Designing a minibinder for a Micrococcales thioesterase domain

The target is a thioesterase domain-containing protein from Micrococcales. Its site combines a beta strand, neighbouring helices and several loops.

Target sequence: MLETRNPEITRDETWLATIMAETDRAKEAFGIEIAELERGRAVLTMEITEAMVNGFGITHGGLVFTLADTAFAYACNEDATVTVASGADITFAKATHAGQTLTATAERRWRSGRNGLYDVSIVDETGETVAEFRGRSFGTSRPAPSTPAGAGGPA

The starting binder, 77 residues long: SLGLDEENYGYRLRVDYIPPEEADGSDYEVSLPGQPWVMRVEPADPDSTPSDETLRAFAREFRQVMDVVWERYLARN

The two are predicted to dock like this:
Amino acid sequence: MLETRNPEITRDETWLATIMAETDRAKEAFGIEIAELERGRAVLTMEITEAMVNGFGITHGGLVFTLADTAFAYACNEDATVTVASGADITFAKATHAGQTLTATAERRWRSGRNGLYDVSIVDETGETVAEFRGRSFGTSRPAPSTPAGAGGPA
Amino acid sequence: SLGLDEENYGYRLRVDYIPPEEADGSDYEVSLPGQPWVMRVEPADPDSTPSDETLRAFAREFRQVMDVVWERYLARN
């Protein structure tokens, strides 16, 4: 059970998400923070800045997708098998604006063999649903990648 | 602006990461240099069909996000 404060993530080579957390590319680019990390589960936060909204003052859908996909990547890389996304469905339920903080919670629903299914729910500070995402994962036989997975791509 | 402003917000997308050789070059596909995949974006179901403009806007926004990630990565190296 992870606490809500920013825990120190200890590197564990049997758990690729702990290694992924060291590269920190999406965190630096968009201020995405890991609040909780467990095998098959990740909680991330992202504060929406004025640079993140479109001409209507609404957070870019691509960024909301990126937050969900990043949480999914941490959740699905829950062992030593390099695990990538094969696809996802996303529902954009509520517009958000600069000054809000979004919380994405990714959780395993099912795994069998190489295939997995993970849901990500994004809520705002009031607990209202901003987006719902379902990612389809595939365990590969690849060695751990030397380049960052990046937002919106396979881990 | 369909699905992009407050009044008409709410839509669903399906995303598939496909090999570049399976890409057909449609306006709803996003490819990035050096990536082993192409993102294909489409409506998630017939009851939640976003406009072509919304699909293209999502693809552009995702491309812009990936450009920022990639630029910051390159700036360090």

The binder's first strand pairs with target residues Ser86 to Phe92, while its helix lies across target Phe30 and Phe65. All structures and outcomes here are computed predictions, not experimental measurements. Each mutant is made from the running best, initially the starting design, and compared with it.

1. What does Y17F/Y28D/F58Y do? Binder Tyr17 lies along target Ala85 to Gly87, loop residue Tyr28 has no lasting contact, and helix residue Phe58 nestles against target Gly61, Gly62, Phe65 and Phe92. The mutant is expected to be a weaker binder. The binder shifts, Tyr58 loses that packing, and Phe17 lacks the backbone bond to target Ser86. The hydroxyl added at 58 may fit poorly, though its effect is not isolated.

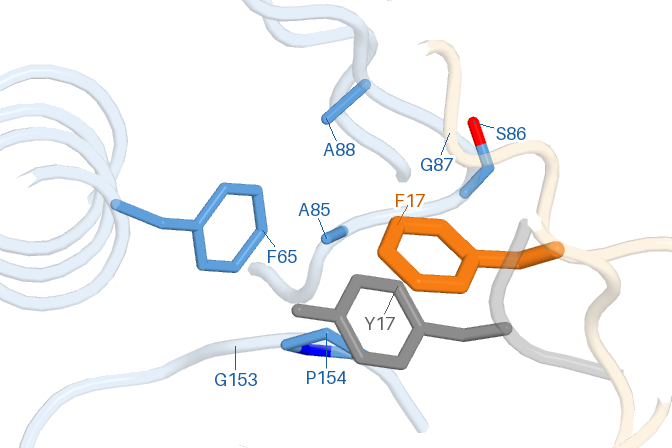
Y17F near target Ala85 to Gly87, with the old side chain gray, the new one orange and target residues blue. Dashes in these pictures mark polar contacts in a single prediction; only those that persist from model to model count as bonds in the text.

2. How does D5F/Y73W/R76V fare? Binder Asp5 touches target Phe56, Tyr73 meets target Arg25 and Pro148, and Arg76 forms a salt bridge with target Glu28. Together the changes are predicted to destabilize the complex. All three new side chains find packing partners, but the salt bridge and hydrogen bonds to target Asn54 and His97 disappear, which may outweigh the added hydrophobic contact.

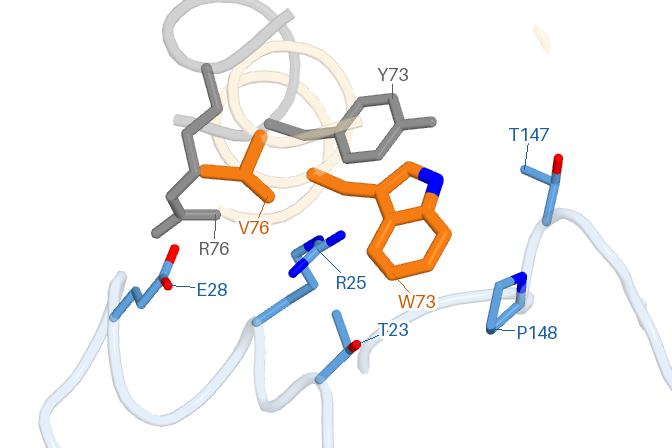
Y73W and R76V beside target Arg25, Glu28 and Pro148.

3. What follows from Y9A/M39R/E61F? Binder Tyr9 covers target Phe92 to Ala95, Met39 touches target Phe65, and Glu61 hydrogen-bonds to target His60 and the adjoining backbone. A far weaker binder is expected. It cannot be placed reliably on the target, so no new contacts are available to explain the result.

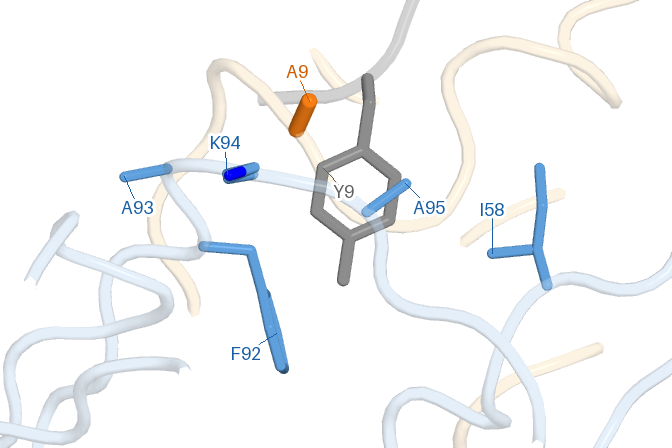
Y9A with target Ile58 and Phe92 to Ala95.

4. Does L13A/F62Y/R72Y make a difference? Binder Leu13, Phe62 and Arg72 rest on target Phe92, Phe65 and Ala29, respectively. Predicted stability stays about the same. Ala13 keeps its strand pairing but leaves target Phe92, while Tyr62 adds target Gly62 and Tyr72 adds target Glu28. Gains and losses may cancel.

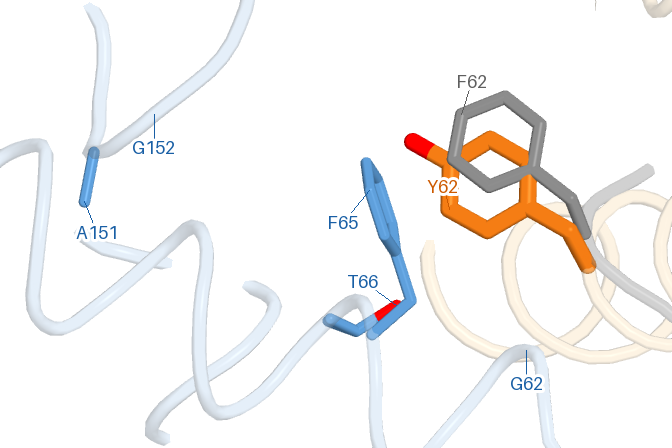
F62Y near target Gly62, Phe65 and Thr66.

5. What about L4M/Y11H/E61A? The backbones of binder Leu4 and Tyr11 bond to target Asn54 and Phe92, respectively, and Glu61 bonds to target His60, Gly61 and Gly62. This combination is predicted to destabilize the complex. Met4 keeps its bond, but the binder shifts, His11 cedes its pairing to Gly10, and Ala61 only grazes target Gly62. Losing the polar anchor at 61 is a plausible cause.

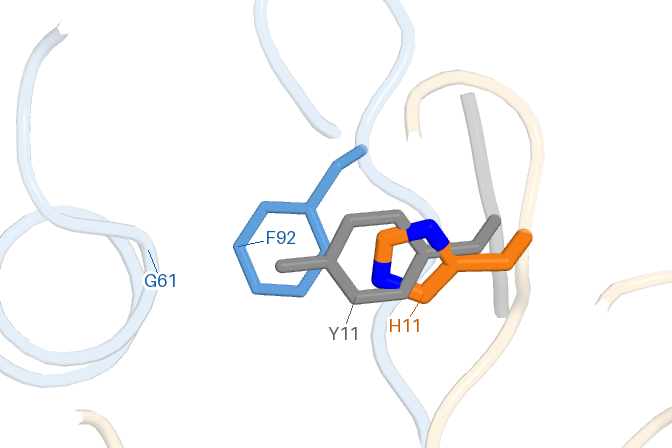
Y11H beside target Gly61 and Phe92.

6. Where does E6F/M66H/Y73S lead? Binder Glu6 hydrogen-bonds to target His97, Met66 touches target Ala151, and Tyr73 lies against target Arg25 and Pro148. The mutant is expected to bind about as strongly as the running best. Phe6 and His66 make no lasting contact, and Ser73 retains only target Arg25, suggesting that these outlying contacts contribute little here.

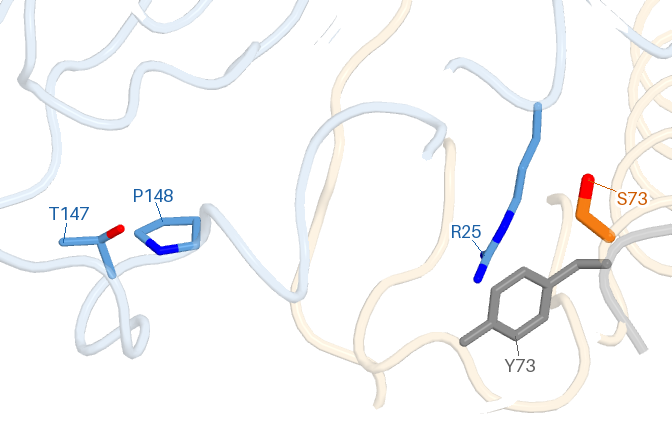
Y73S with target Arg25, Thr147 and Pro148.

7. What does R76M do alone? Binder Arg76 pairs with target Glu28 but also sits near the positive target Arg25. The change is predicted to leave stability essentially unaltered. Met76 settles against target Arg25, so relief from repulsion may offset the lost salt bridge.

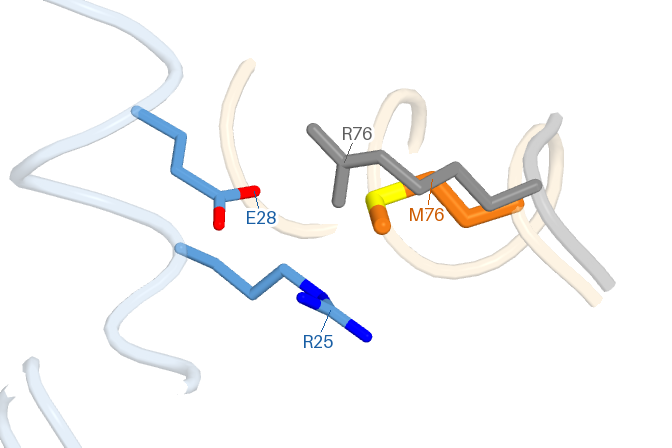
R76M near target Arg25 and Glu28.

8. How does L4I/E61D/W70Y compare? Binder Leu4 bonds through its backbone to target Asn54, Glu61 engages target His60 to Gly62, and Trp70 has no regular partner. The mutant is expected to be a stronger binder and becomes the running best. Ile4 keeps its bond, Tyr70 stays free, and Asp61 still bonds to target His60 and Gly61. Binder Leu2 and Gly10 gain contacts with target Phe56 and Phe92. The shorter carboxylate may seat the helix better, though credit cannot go to one change.

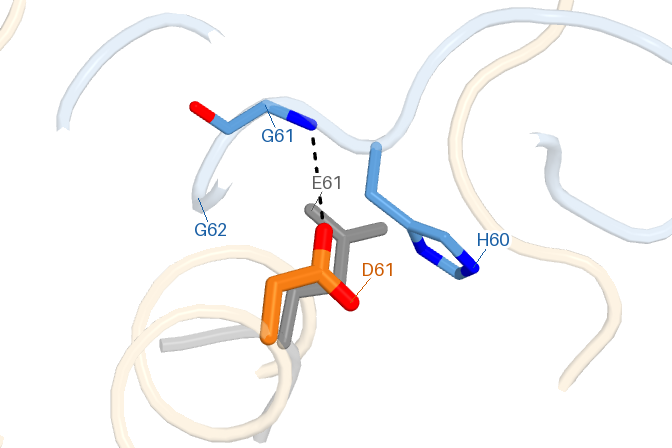
E61D beside target His60, Gly61 and Gly62.

9. What happens with E6L/R14H/M66R? Binder Glu6 contacts target Ile58 and His97, strand residue Arg14 forms a salt bridge with target Asp89, and Met66 brushes target Ala151. The changes are predicted to destabilize the complex greatly. Leu6 and Arg66 find no steady partner, and His14 holds target Asp89 by a hydrogen bond instead. Since positions 6 and 66 tolerate other changes in mutant 6, the lost salt bridge is a reasonable suspect.

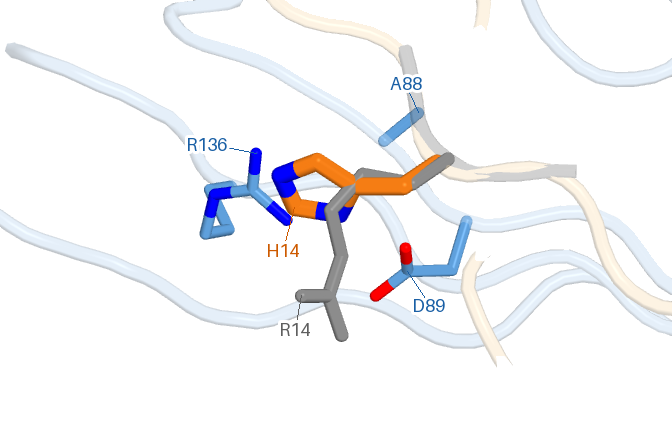
R14H with target Asp89 and Arg136.

10. What does F62Y do by itself? In the binder helix, Phe62 leans on target Phe65. The change is predicted to stabilize the complex and is carried forward. Tyr62 keeps that contact, and binder Val15 gains packing against target Ala88, though some helix contacts lapse. No hydrogen bond appears for the hydroxyl, so the reason is unclear. In mutant 4, companion changes or the different background may mask the benefit.

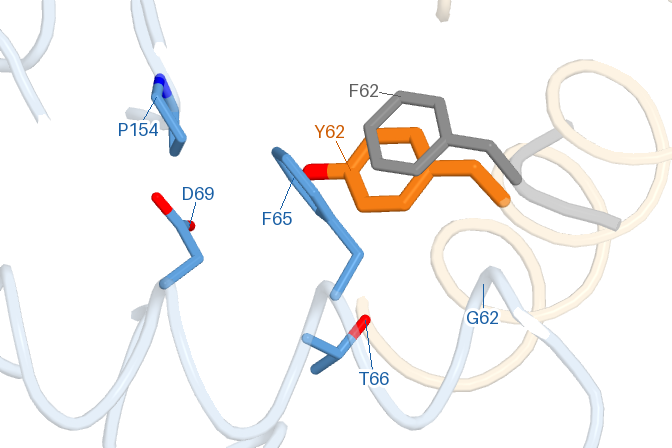
F62Y among target Gly62, Phe65, Thr66 and Asp69.

11. Does D5T matter? Binder loop residue Asp5 lies against target Phe56. Expected binding is about the same, and the running best stands. Thr5 makes the same contact, which apparently needs no negative charge.

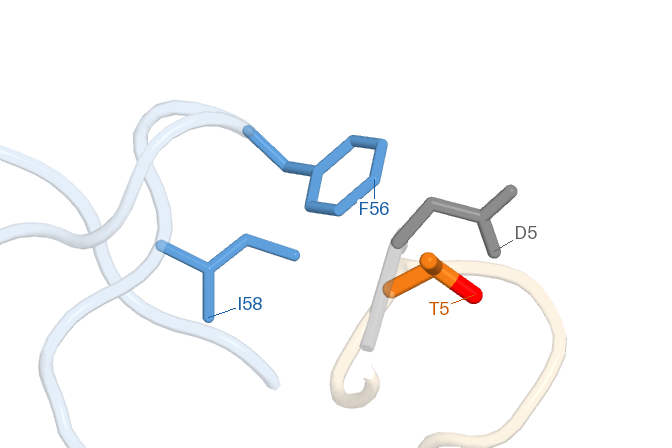
D5T near target Phe56 and Ile58.

12. And Y70L? In the running best, binder Tyr70 now touches and hydrogen-bonds to target Glu22. The complex is predicted to be about as stable as before, and the change is not kept. Leu70 loses the contact while binder Arg76 regains its salt bridge to target Glu28, perhaps in compensation.

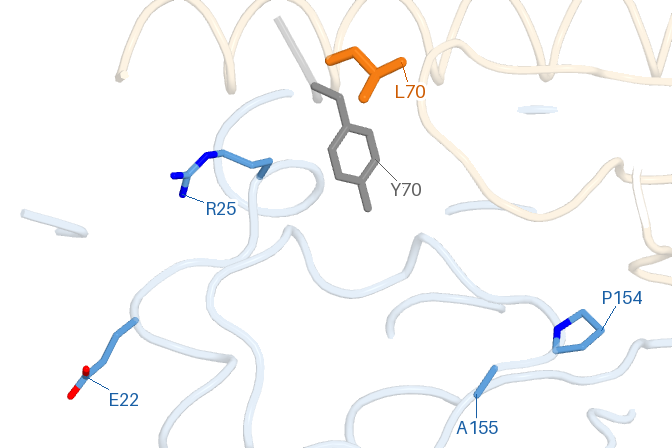
Y70L with target Glu22 and Arg25.

13. What comes of Y17F/Y28F/V69I? Binder Tyr17 lies along target Ala85 to Gly87, Tyr28 has no steady partner, and helix residue Val69 now touches target Ala26. A stronger binder is expected, and this becomes the running best. Phe17 keeps its strand pairing and reaches target Phe65, Ile69 meets target Phe30, and Phe28 stays free. Better hydrophobic packing probably helps. Y17F also occurs in mutant 1, so it does not guarantee a gain.

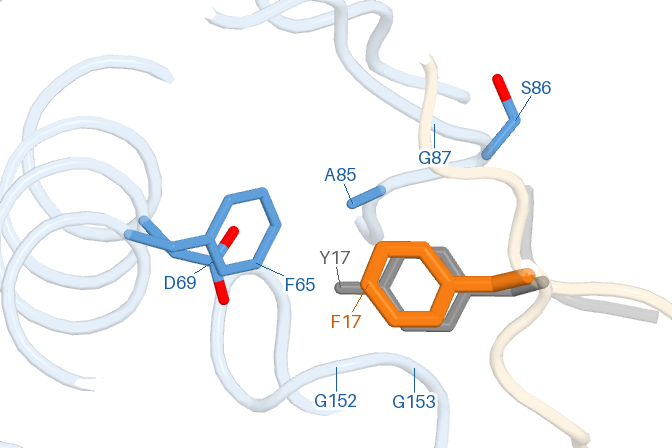
Y17F beside target Phe65 and Ala85 to Gly87.

14. How does the first strand respond to Y11F/L13M/D16P? Binder Tyr11 and Leu13 both touch target Phe92, and Asp16 forms a salt bridge with target Arg136. The mutant is expected to be a far weaker binder. Phe11 and Met13 preserve their contacts, but target Arg136 loses both the bridge and its bond to the backbone of binder Val15. Proline, uncharged and poorly suited to strands, is the likeliest cause.

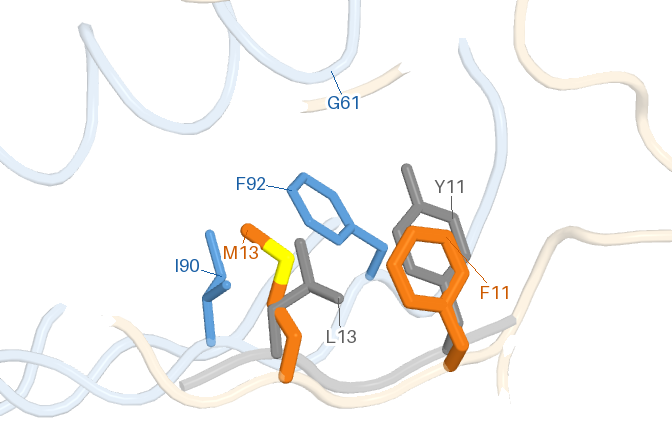
L13M and Y11F near target Ile90 and Phe92.

15. What is the effect of A75R? Ala75, near the binder's end, makes no lasting target contact. Predicted stability is much the same, and the running best stays. Arg75 finds no partner either, presumably because it lies away from the interface.

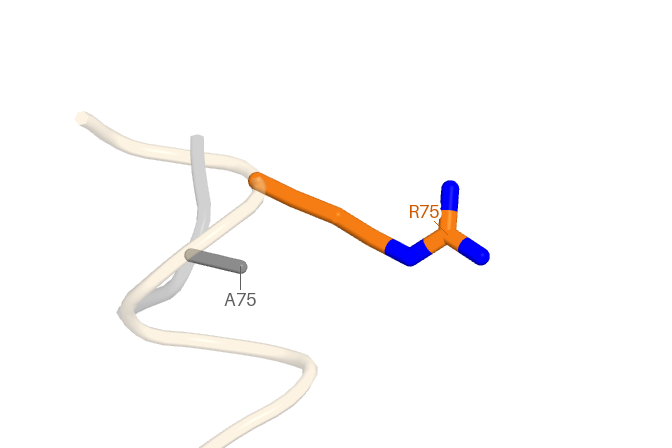
A75R, with the old binder laid onto the new pose and no target residue close enough to draw.

16. How does D5T/Q35S/W37I turn out? In the binder's loops, Asp5 touches target Phe56, Gln35 has no regular partner, and Trp37 rests on target Gly152 to Pro154. These changes are predicted to destabilize the complex. Thr5 keeps its contact, but neither Ser35 nor Ile37 engages the target. D5T alone is neutral in mutant 11, so losing the broad tryptophan ring probably matters most.

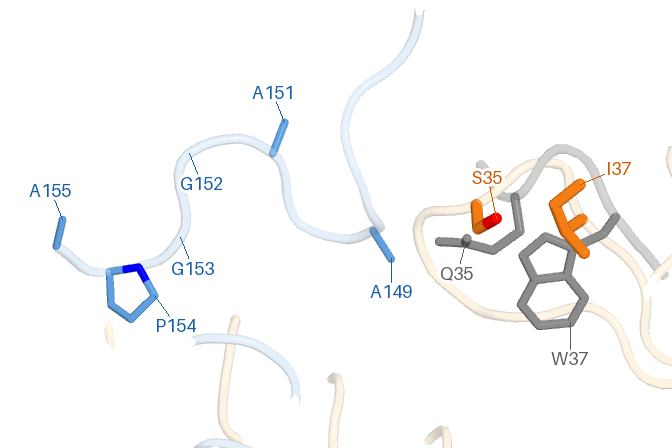
W37I and Q35S with target Gly152, Gly153 and Pro154.

17. What does Y9F/F58S/L74F bring? Binder Tyr9 covers target Ile58 and Phe92 to Ala95, Phe58 sits among target Gly61, Gly62, Phe65 and Phe92, and Leu74 has no steady contact. A much weaker binder is expected. Phe9 retains most of its packing and Phe74 stays free, whereas Ser58 loses its hold entirely. Serine probably leaves a hydrophobic space unfilled.

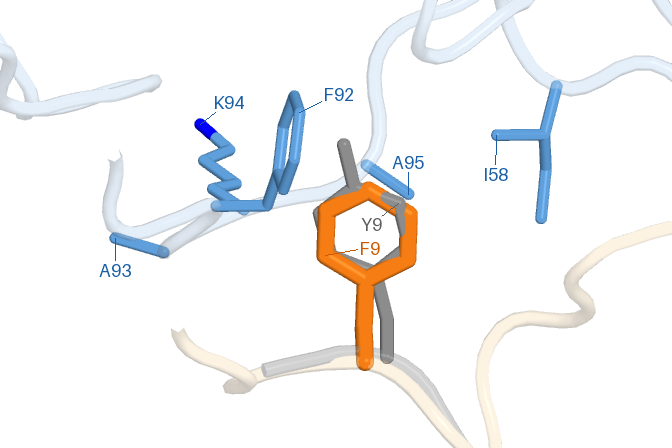
Y9F beside target Ile58 and Phe92 to Ala95.

The overall best is mutant 13, which carries L4I/Y17F/Y28F/E61D/F62Y/V69I/W70Y. Its interface is modelled with confidence, and it is expected to be a far stronger binder than the starting design.

Final sequence: SLGIDEENYGYRLRVDFIPPEEADGSDFEVSLPGQPWVMRVEPADPDSTPSDETLRAFARDYRQVMDVIYERYLARN

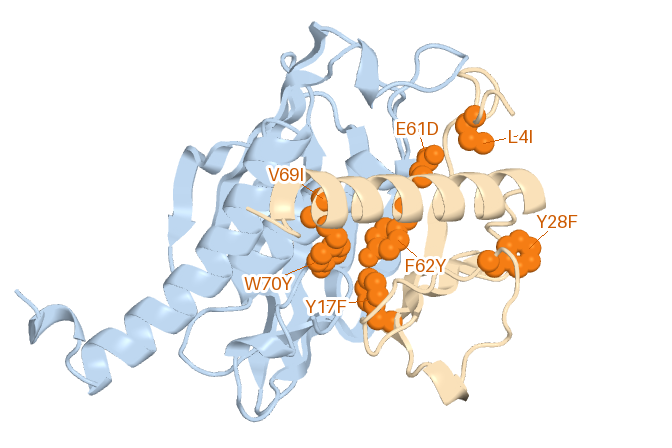
The final complex, with the target pale blue, the binder pale orange and side chains that differ from the start as orange spheres.

For this target, the predictions favor a binder strand, positions 11 to 17, paired with target Ser86 to Phe92. Its charges complement the target's, with Arg14 facing target Asp89 and Asp16 facing target Arg136. They also favor binder Phe17, Phe58 and Tyr62 around target Phe65, branched hydrophobic residues at 65, 68 and 69 over target Phe30, a carboxylate at 61 beside target His60, and a broad ring at 37 against target Gly152 to Pro154.

Binder positions 5, 70, 75 and 76 tolerate the single changes tried. The predictions argue against proline in the pairing strand, removing its salt bridges, placing tyrosine or serine at 58, or making 61 nonpolar. Among the gains, only F62Y is isolated, so the other preferences remain inferences from contacts and combined changes.